Designing a nanobody against a HicA family toxin

An aspartate in a loop between two strands sits at the heart of this site on a bacterial addiction module toxin of the HicA family. Every structure and outcome described here is computed, and none has been measured.

The target sequence: MIHHLKNTPVRKLIRALEQDGFQYRKRKGSQRVYRHPDGRRVVIHYYHAKDTLPPGTLKSFLDGTKWNIDDLKRLRLRRTS

The starting nanobody: QVQLVESGGGLVQAGGSLRLSCAASGSSFYVSASGWYRQAPGKERELVAAIYHSGYTKYADSVKGRFTISRDNAKNTVYLQMNSLKPEDTAVYYCNFIIIFYRGGKPIVEEYWGKGTPVTVSS

This is the structural model for those sequences.
């Protein structure tokens, strides 16, 4: 899972969060909090939309989203073929 | 427009089992999460169990090991198997669906609640 996304720009991760129904809640410096009406919560740190997340940070992000491989395809973070 | 149809409640003796079901009708939507909440008289509504689109499940501590949530995605139906029931499980159980509609490619997230299904567990 993680190695499929290690070079993914944060802007694509945020677009995917929004497409999955997450809503931006607050910002503290480079930290941004997204919450989903179903109770999921994700914190993402970045300074520029083109930045990428280090592996440990990417893992924490993915854990918060509860995304699996089918979600990555649905959210256009991975090709469907 | 989504309509929820609940079934499976009733009266049962302590130690018994019940299976609740809740079907979401309608078309052109994506289920993000579904689950069950309960409310006993004089208490706040509390989460019992939830299942996310990914298959990840979450349970209240008081029901772990006794209740199992499952779903049938083809029927947009969520199930709660309640085993080893106790009098403190007595409550009205509400199914809940978190649904995403896409209008012009934009996600609209809506929350739907069932009317509630009474469950009474006698000692």
């Amino acid at each position: 899972m993680i190695h499929h996304l290690k070079n993914t720009p944060v802007r694509k991760l945020i677009r995917a969060l929004e497409q999955d129904g997450f809503q931006y809640r607050k910002r503290k410096g480079s930290q941004r909090v997204y919450r989903h009406p179903d109770g999921r919560r994700v914190v993402i740190h970045y300074y520029h939309a083109k930045d990428t997340l280090p592996p440990g940070t990417l893992k924490s992000f993915l854990d918060g989203t509860k995304w699996n491989i089918d979600d990555l395809k649905r959210l256009r973070l991975r090709r469907t073929s | 427009q989504v309509q929820l149809v609940e079934s499976g409640g009733g009266l049962v003796q302590a130690g018994g089992s019940l299976r609740l079901s809740c079907a979401a009708s309608g078309s052109s939507f994506y289920v993000s999460a579904s689950g069950w909440y309960r409310q006993a008289p004089g208490k706040e509504r509390e989460l019992v169990a939830a299942i996310y689109h990914s298959g990840y499940t979450k349970y209240a501590d008081s029901v772990k090991g006794r209740f199992t949530i499952s779903r049938d995605n083809a029927k947009n139906t969520v199930y709660l198997q309640m085993n080893s029931l106790k009098p403190e499980d007595t409550a009205v159980y509400y199914c809940n669906f978190i649904i995403i509609f896409y209008r012009g490619g934009k996600p609209i997230v809506e929350e739907y609640w069932g009317k509630g299904t009474p469950v009474t567990v006698s000692s």

Residues are numbered sequentially along each chain, not by an antibody scheme. The aspartate is target D38, and all three binding loops of the nanobody reach it: S32 and A33 from CDR1, Y52 from CDR2 and I98 from CDR3. CDR2 also meets target K66, N68 and D71, while CDR3 extends over target Q19, D20, G21 and P37. Each variant is made from, and compared with, the best design so far, called the reference.

Variant 1. S32→Y replaces a CDR1 serine that hydrogen bonds to target H36, D38 and R40. The predicted effect is negative, and the starting design remains the reference. The variant cannot be placed reliably on the target, so its contacts are unknown. A rigid ring may fit poorly among the polar groups that the small hydroxyl reaches.

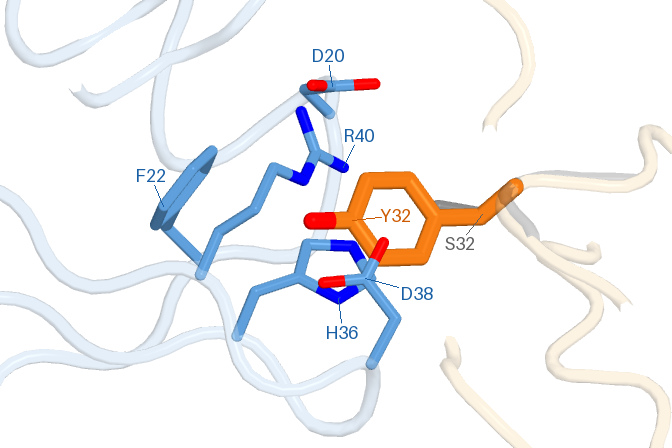
S32→Y overlaid on the reference pose near target H36, D38 and R40, with the old side chain gray, the new one orange and target residues blue. Only one of the repeated predictions is pictured each time, with dashes for its possible hydrogen bonds; a bond that most other predictions lack is treated as absent in the text.

Variant 2. A33→R changes a CDR1 alanine that rests against target D38. The predicted effect is positive, and R33 is carried forward. The arginine still lies against D38 and adds a hydrogen bond to its backbone. Elsewhere, binder Y30 gains a bond to target D71, binder S32 loses its bond to target H36, and binder H53 stops packing against D71. The added bonds plausibly explain the gain, though no salt bridge to D38 appears.

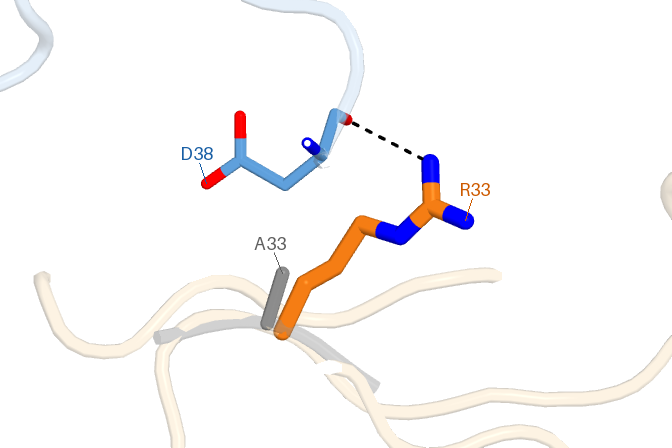
A33→R beside target D38.

Variant 3. Y52→A removes a CDR2 tyrosine that lies across target D38 and R40 and hydrogen bonds to the D38 backbone. This has a negative predicted effect, so Y52 stays. Alanine makes no lasting contact with the target, presumably because a methyl group cannot span the gap that the ring fills.

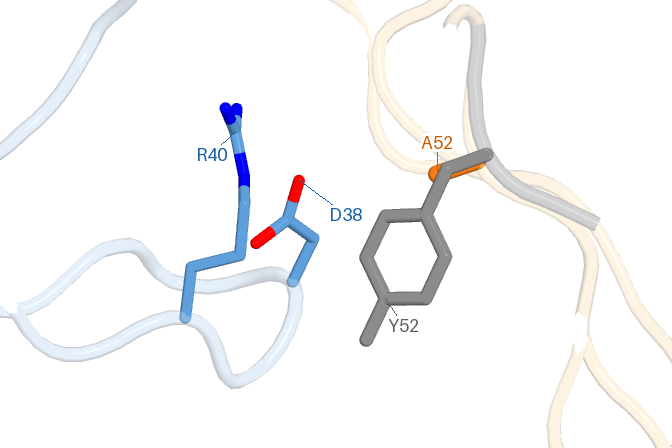
Y52→A with target D38 and R40.

Variant 4. R33→Y exchanges the binder arginine that touches target D38 and bonds to its backbone. The effect is predicted to be negative, and R33 is kept. Tyrosine still leans on D38 but makes no hydrogen bond, while binder Y52 gains contact with target K66. Bulk alone therefore seems insufficient here, and the backbone bond, the positive charge or both may matter.

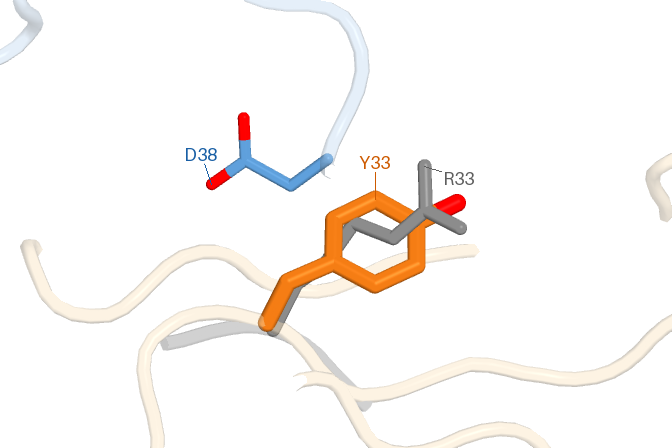
R33→Y next to target D38.

Variant 5. Y30→K/R33→K puts two lysines in CDR1. In the reference, Y30 hydrogen bonds to target D71 and R74 and lies against R74, while R33 holds the target D38 backbone. Together they have a negative predicted effect, and neither is kept. K33 reproduces the arginine's contacts, but K30 loses the tyrosine's bonds and brings a positive charge against R74. Binder I100 also loses touch with target D20. Repulsion at position 30 is a likely contributor, although the pair does not isolate it.

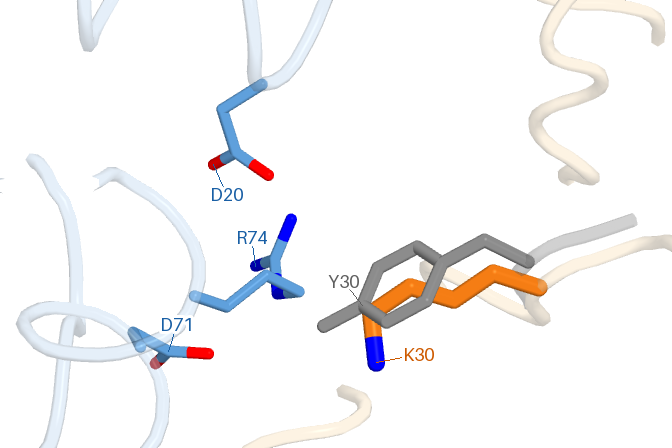
Y30→K among target D20, D71 and R74.

Variant 6. V109→Q alters a CDR3 valine that sits against target G21 and P37. The predicted effect is strongly negative, and the valine stays. No dependable arrangement of the complex emerges. Glycine and proline offer a largely nonpolar surface, which probably suits a compact hydrophobic side chain better than a longer, polar amide.

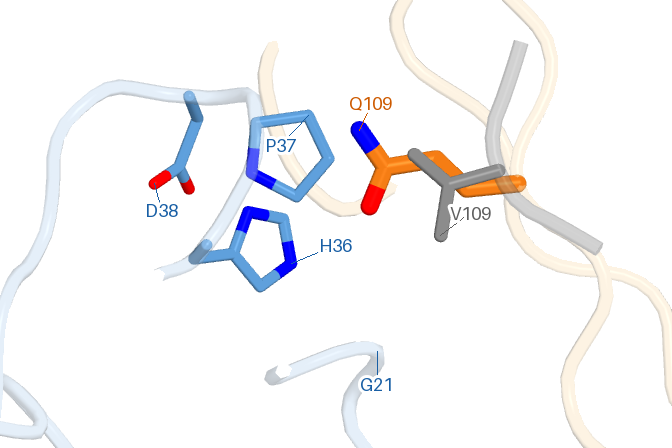
V109→Q near target G21, H36, P37 and D38.

Variant 7. S54→T/I98→L changes CDR2 and CDR3 together. Binder S54 hydrogen bonds to the target K66 backbone, touches target N68 and bonds to it through its own backbone, while binder I98 rests on target D38. The pair has a strongly negative predicted effect and is dropped. With no trustworthy pose, contacts cannot explain the result. Both substitutions alter side-chain branching, so either might disturb a close fit.

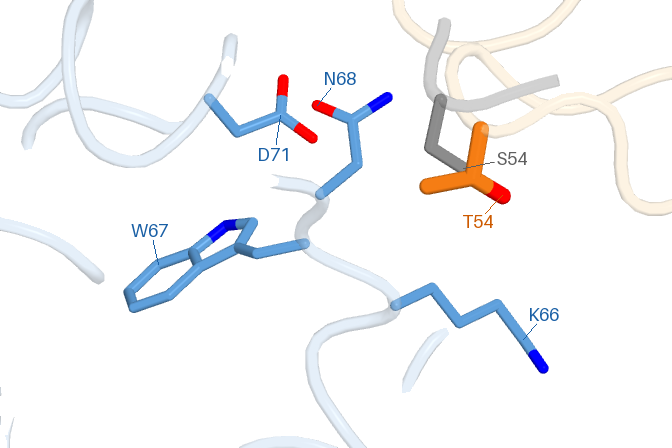
S54→T with target K66, W67, N68 and D71.

Variant 8. Y52→Q/S54→Y replaces the binder tyrosine on target D38 and R40 and the serine bonded to target K66 and N68. Here the predicted effect is negative, leaving the reference unchanged. Q52 keeps the D38 contacts but loses R40, and Y54 lies against R40 and K66 without the serine's hydrogen bonds. Binder S32 also loses its bond to R40. Binder I98 and Y102 gain packing against target P37 and Q19 respectively, apparently too little to offset those losses.

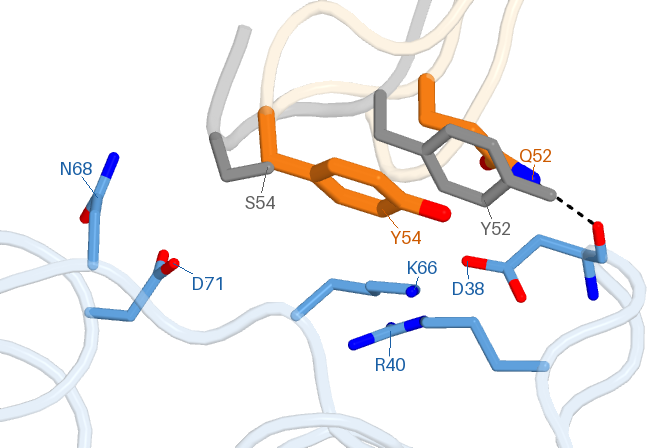
Y52→Q/S54→Y with target D38, R40, K66 and N68.

Variant 9. Y30→L/S54→I puts aliphatic side chains in place of the binder tyrosine bonded to target D71 and R74 and the serine bonded to target K66 and N68. A strongly negative predicted effect follows, and both changes are discarded. The binder's placement is uncertain. Neither new side chain can hydrogen bond, a plausible cost on such a polar surface, but their shares cannot be separated.

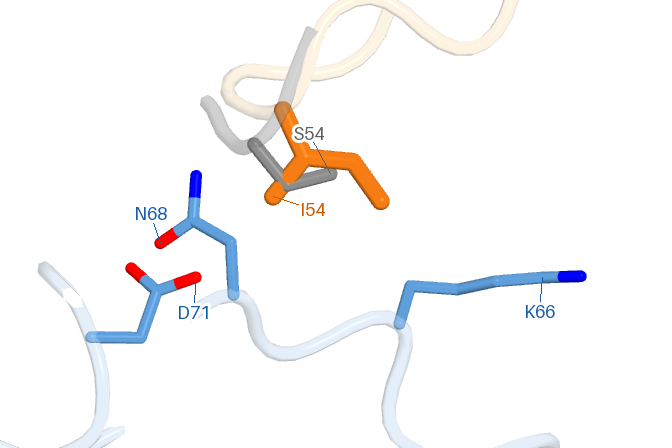
S54→I near target K66, N68 and D71.

Variant 10. I100→R changes a CDR3 isoleucine that lies against target D20. The predicted effect is strongly negative, so I100 remains. An arginine beside an aspartate might suggest a salt bridge, yet no reliable complex is modelled. Its length, or repulsion from nearby target R74, may outweigh any attraction.

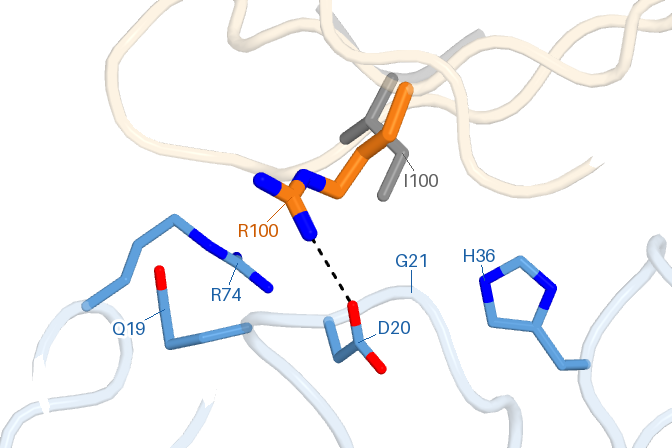
I100→R among target Q19, D20, H36 and R74.

Variant 11. P107→E/V109→T replaces the CDR3 proline touching target Q19 and the valine on target G21 and P37. Their combined predicted effect is strongly negative, and neither is retained. The pose is too uncertain to read contacts from. Losing proline may loosen the loop, glutamate may be repelled by target E18 and D20, and threonine adds polarity at a nonpolar contact. Any of these could contribute.

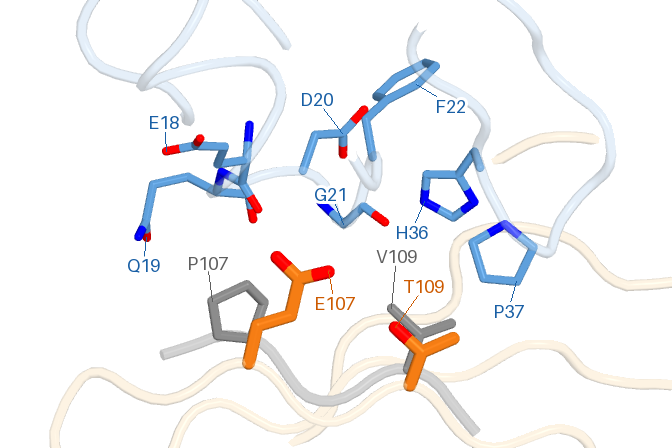
P107→E/V109→T overlaid on the reference pose, with target E18, Q19, D20, G21 and P37.

Variant 12. S54→N/I99→V changes the binder serine bonded to target K66 and N68, along with a CDR3 isoleucine that has no lasting target contact. The predicted effect is positive, and both changes enter the reference. N54 keeps the bond to the K66 backbone and lies against K66 and N68, though the bond to N68 is gone. V99 still makes no steady contact. Elsewhere, binder Y52 reaches K66, binder Y102 bonds to target R74, and binder V109 touches target H36. Asparagine may fit this loop more snugly, or valine may indirectly settle CDR3, so neither takes sole credit.

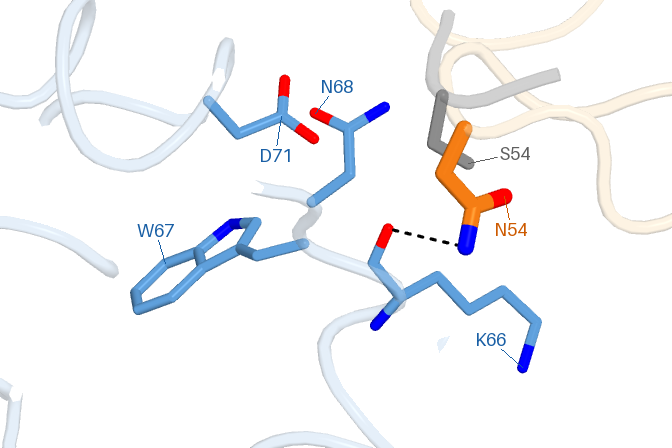
S54→N beside target K66, W67, N68 and D71.

Variant 13. N54→D/V109→T alters the binder asparagine on target K66 and N68 and the valine on target G21, H36 and P37. The effect is predicted to be strongly negative, and the reference stands. No credible pose results, although both changes roughly preserve shape. Aspartate cannot donate the amide's hydrogen bond to a backbone carbonyl, which may matter. V109→T also appears in variant 11, making it a suspect, but neither variant tests it alone.

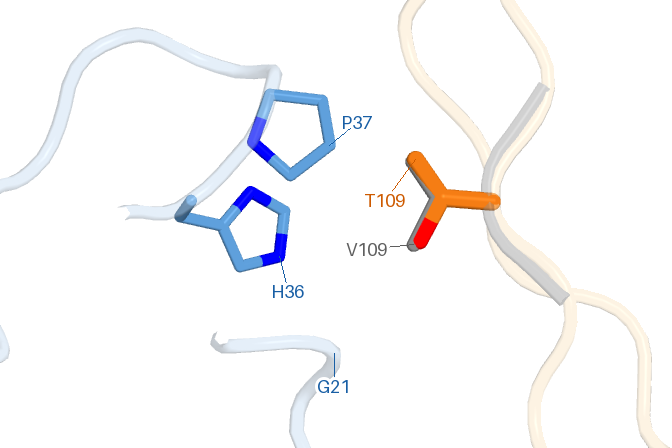
V109→T overlaid on the reference pose near target G21, H36 and P37.

Variant 14. G105→N adds a side chain to a CDR3 glycine whose backbone hydrogen bonds to target Q19. The predicted effect is neutral, and G105 stays. Asparagine makes the same backbone bond and adds no contact, which suggests that its side chain contributes little to the interface.

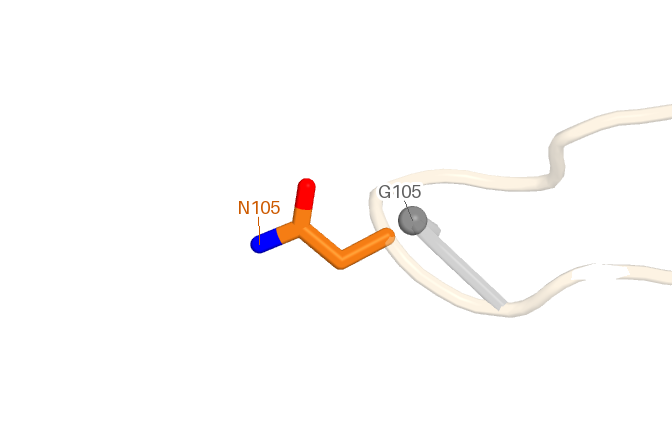
G105→N, with no target residue near enough to be drawn.

Variant 15. H53→S replaces a CDR2 histidine that, in the current reference, hydrogen bonds to target R40 and D71 and rests against target W67. This change has a strongly positive predicted effect and is carried forward. Serine keeps a bond to D71, and its backbone bonds to target N68. Binder N54 now bonds to the target K66 backbone through its own backbone instead of its side chain. Binder Y30 and S32 lose their bonds to D71 and R40 respectively. The smaller residue probably lets CDR2 settle against the target loop, a fit that outweighs those losses.

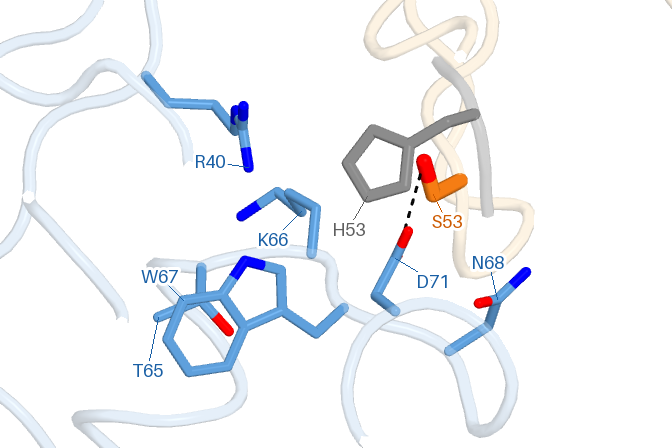
H53→S among target R40, K66, W67, N68 and D71.

Variant 16. S32→R changes the CDR1 serine, which now hydrogen bonds only to target D38. The predicted effect is about neutral, so S32 is retained. Arginine forms salt bridges with target D20 and D71 and touches target H36, while binder S53 gains a bond to the target K66 backbone. However, the new charge also sits close to target R40 and R74, so attraction and repulsion may roughly cancel. That a flexible arginine is tolerated hints that size alone does not explain variant 1, although the references differ.

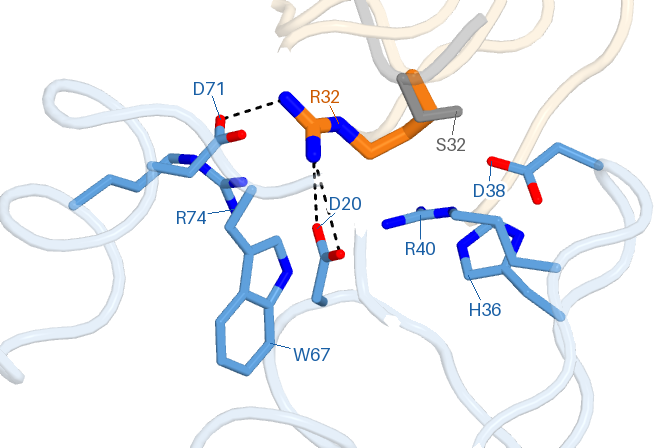
S32→R with target D20, H36, D38, R40, D71 and R74.

The best design overall is variant 15, which carries A33→R/H53→S/S54→N/I99→V. It is predicted to be far better than the starting nanobody, and its interface is modelled with confidence.

Its sequence: QVQLVESGGGLVQAGGSLRLSCAASGSSFYVSRSGWYRQAPGKERELVAAIYSNGYTKYADSVKGRFTISRDNAKNTVYLQMNSLKPEDTAVYYCNFIVIFYRGGKPIVEEYWGKGTPVTVSS

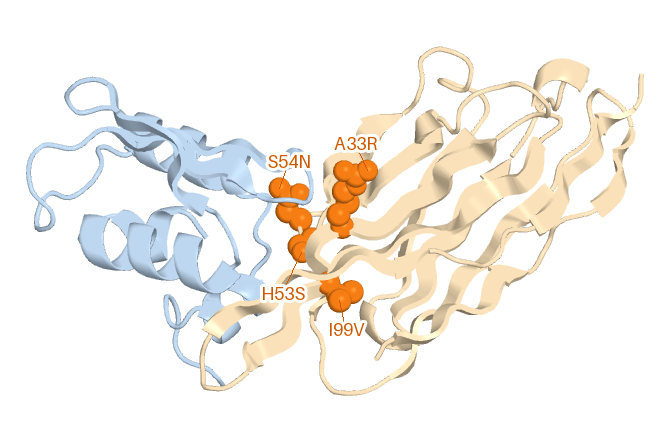
The whole final complex, with the target pale blue, the binder pale orange and the side chains that differ from the start as orange spheres.

The predictions favor a binder that surrounds target D38 and hydrogen bonds to its backbone. Arginine at binder position 33 and tyrosine at 52 do this, supported by contacts from S32 and I98. Along target K66, N68 and D71, they favor compact polar residues that allow backbone hydrogen bonds: serine at 53, the clearest single gain, and asparagine at 54, whose benefit is seen only together with valine at 99. In CDR3 they favor keeping nonpolar packing, with I100 on target D20, V109 on target H36 and P37 and, less certainly, P107 on target Q19 and G21. Binder Y30 and Y102 meet target R74, and Y56 meets target K66, though none of these three is tested alone.

The predictions argue against trimming Y52 to alanine, placing tyrosine at 32 or 33, or putting long polar side chains at 100 or 109. Paired changes also cast doubt on lysine at 30, threonine at 109, and beta-branched, aromatic or acidic residues at 54. Because acidic and basic residues lie side by side on this target, a charge placed near one can easily be repelled by another, and close fit with backbone hydrogen bonding appears to be the more dependable route to better predicted binding.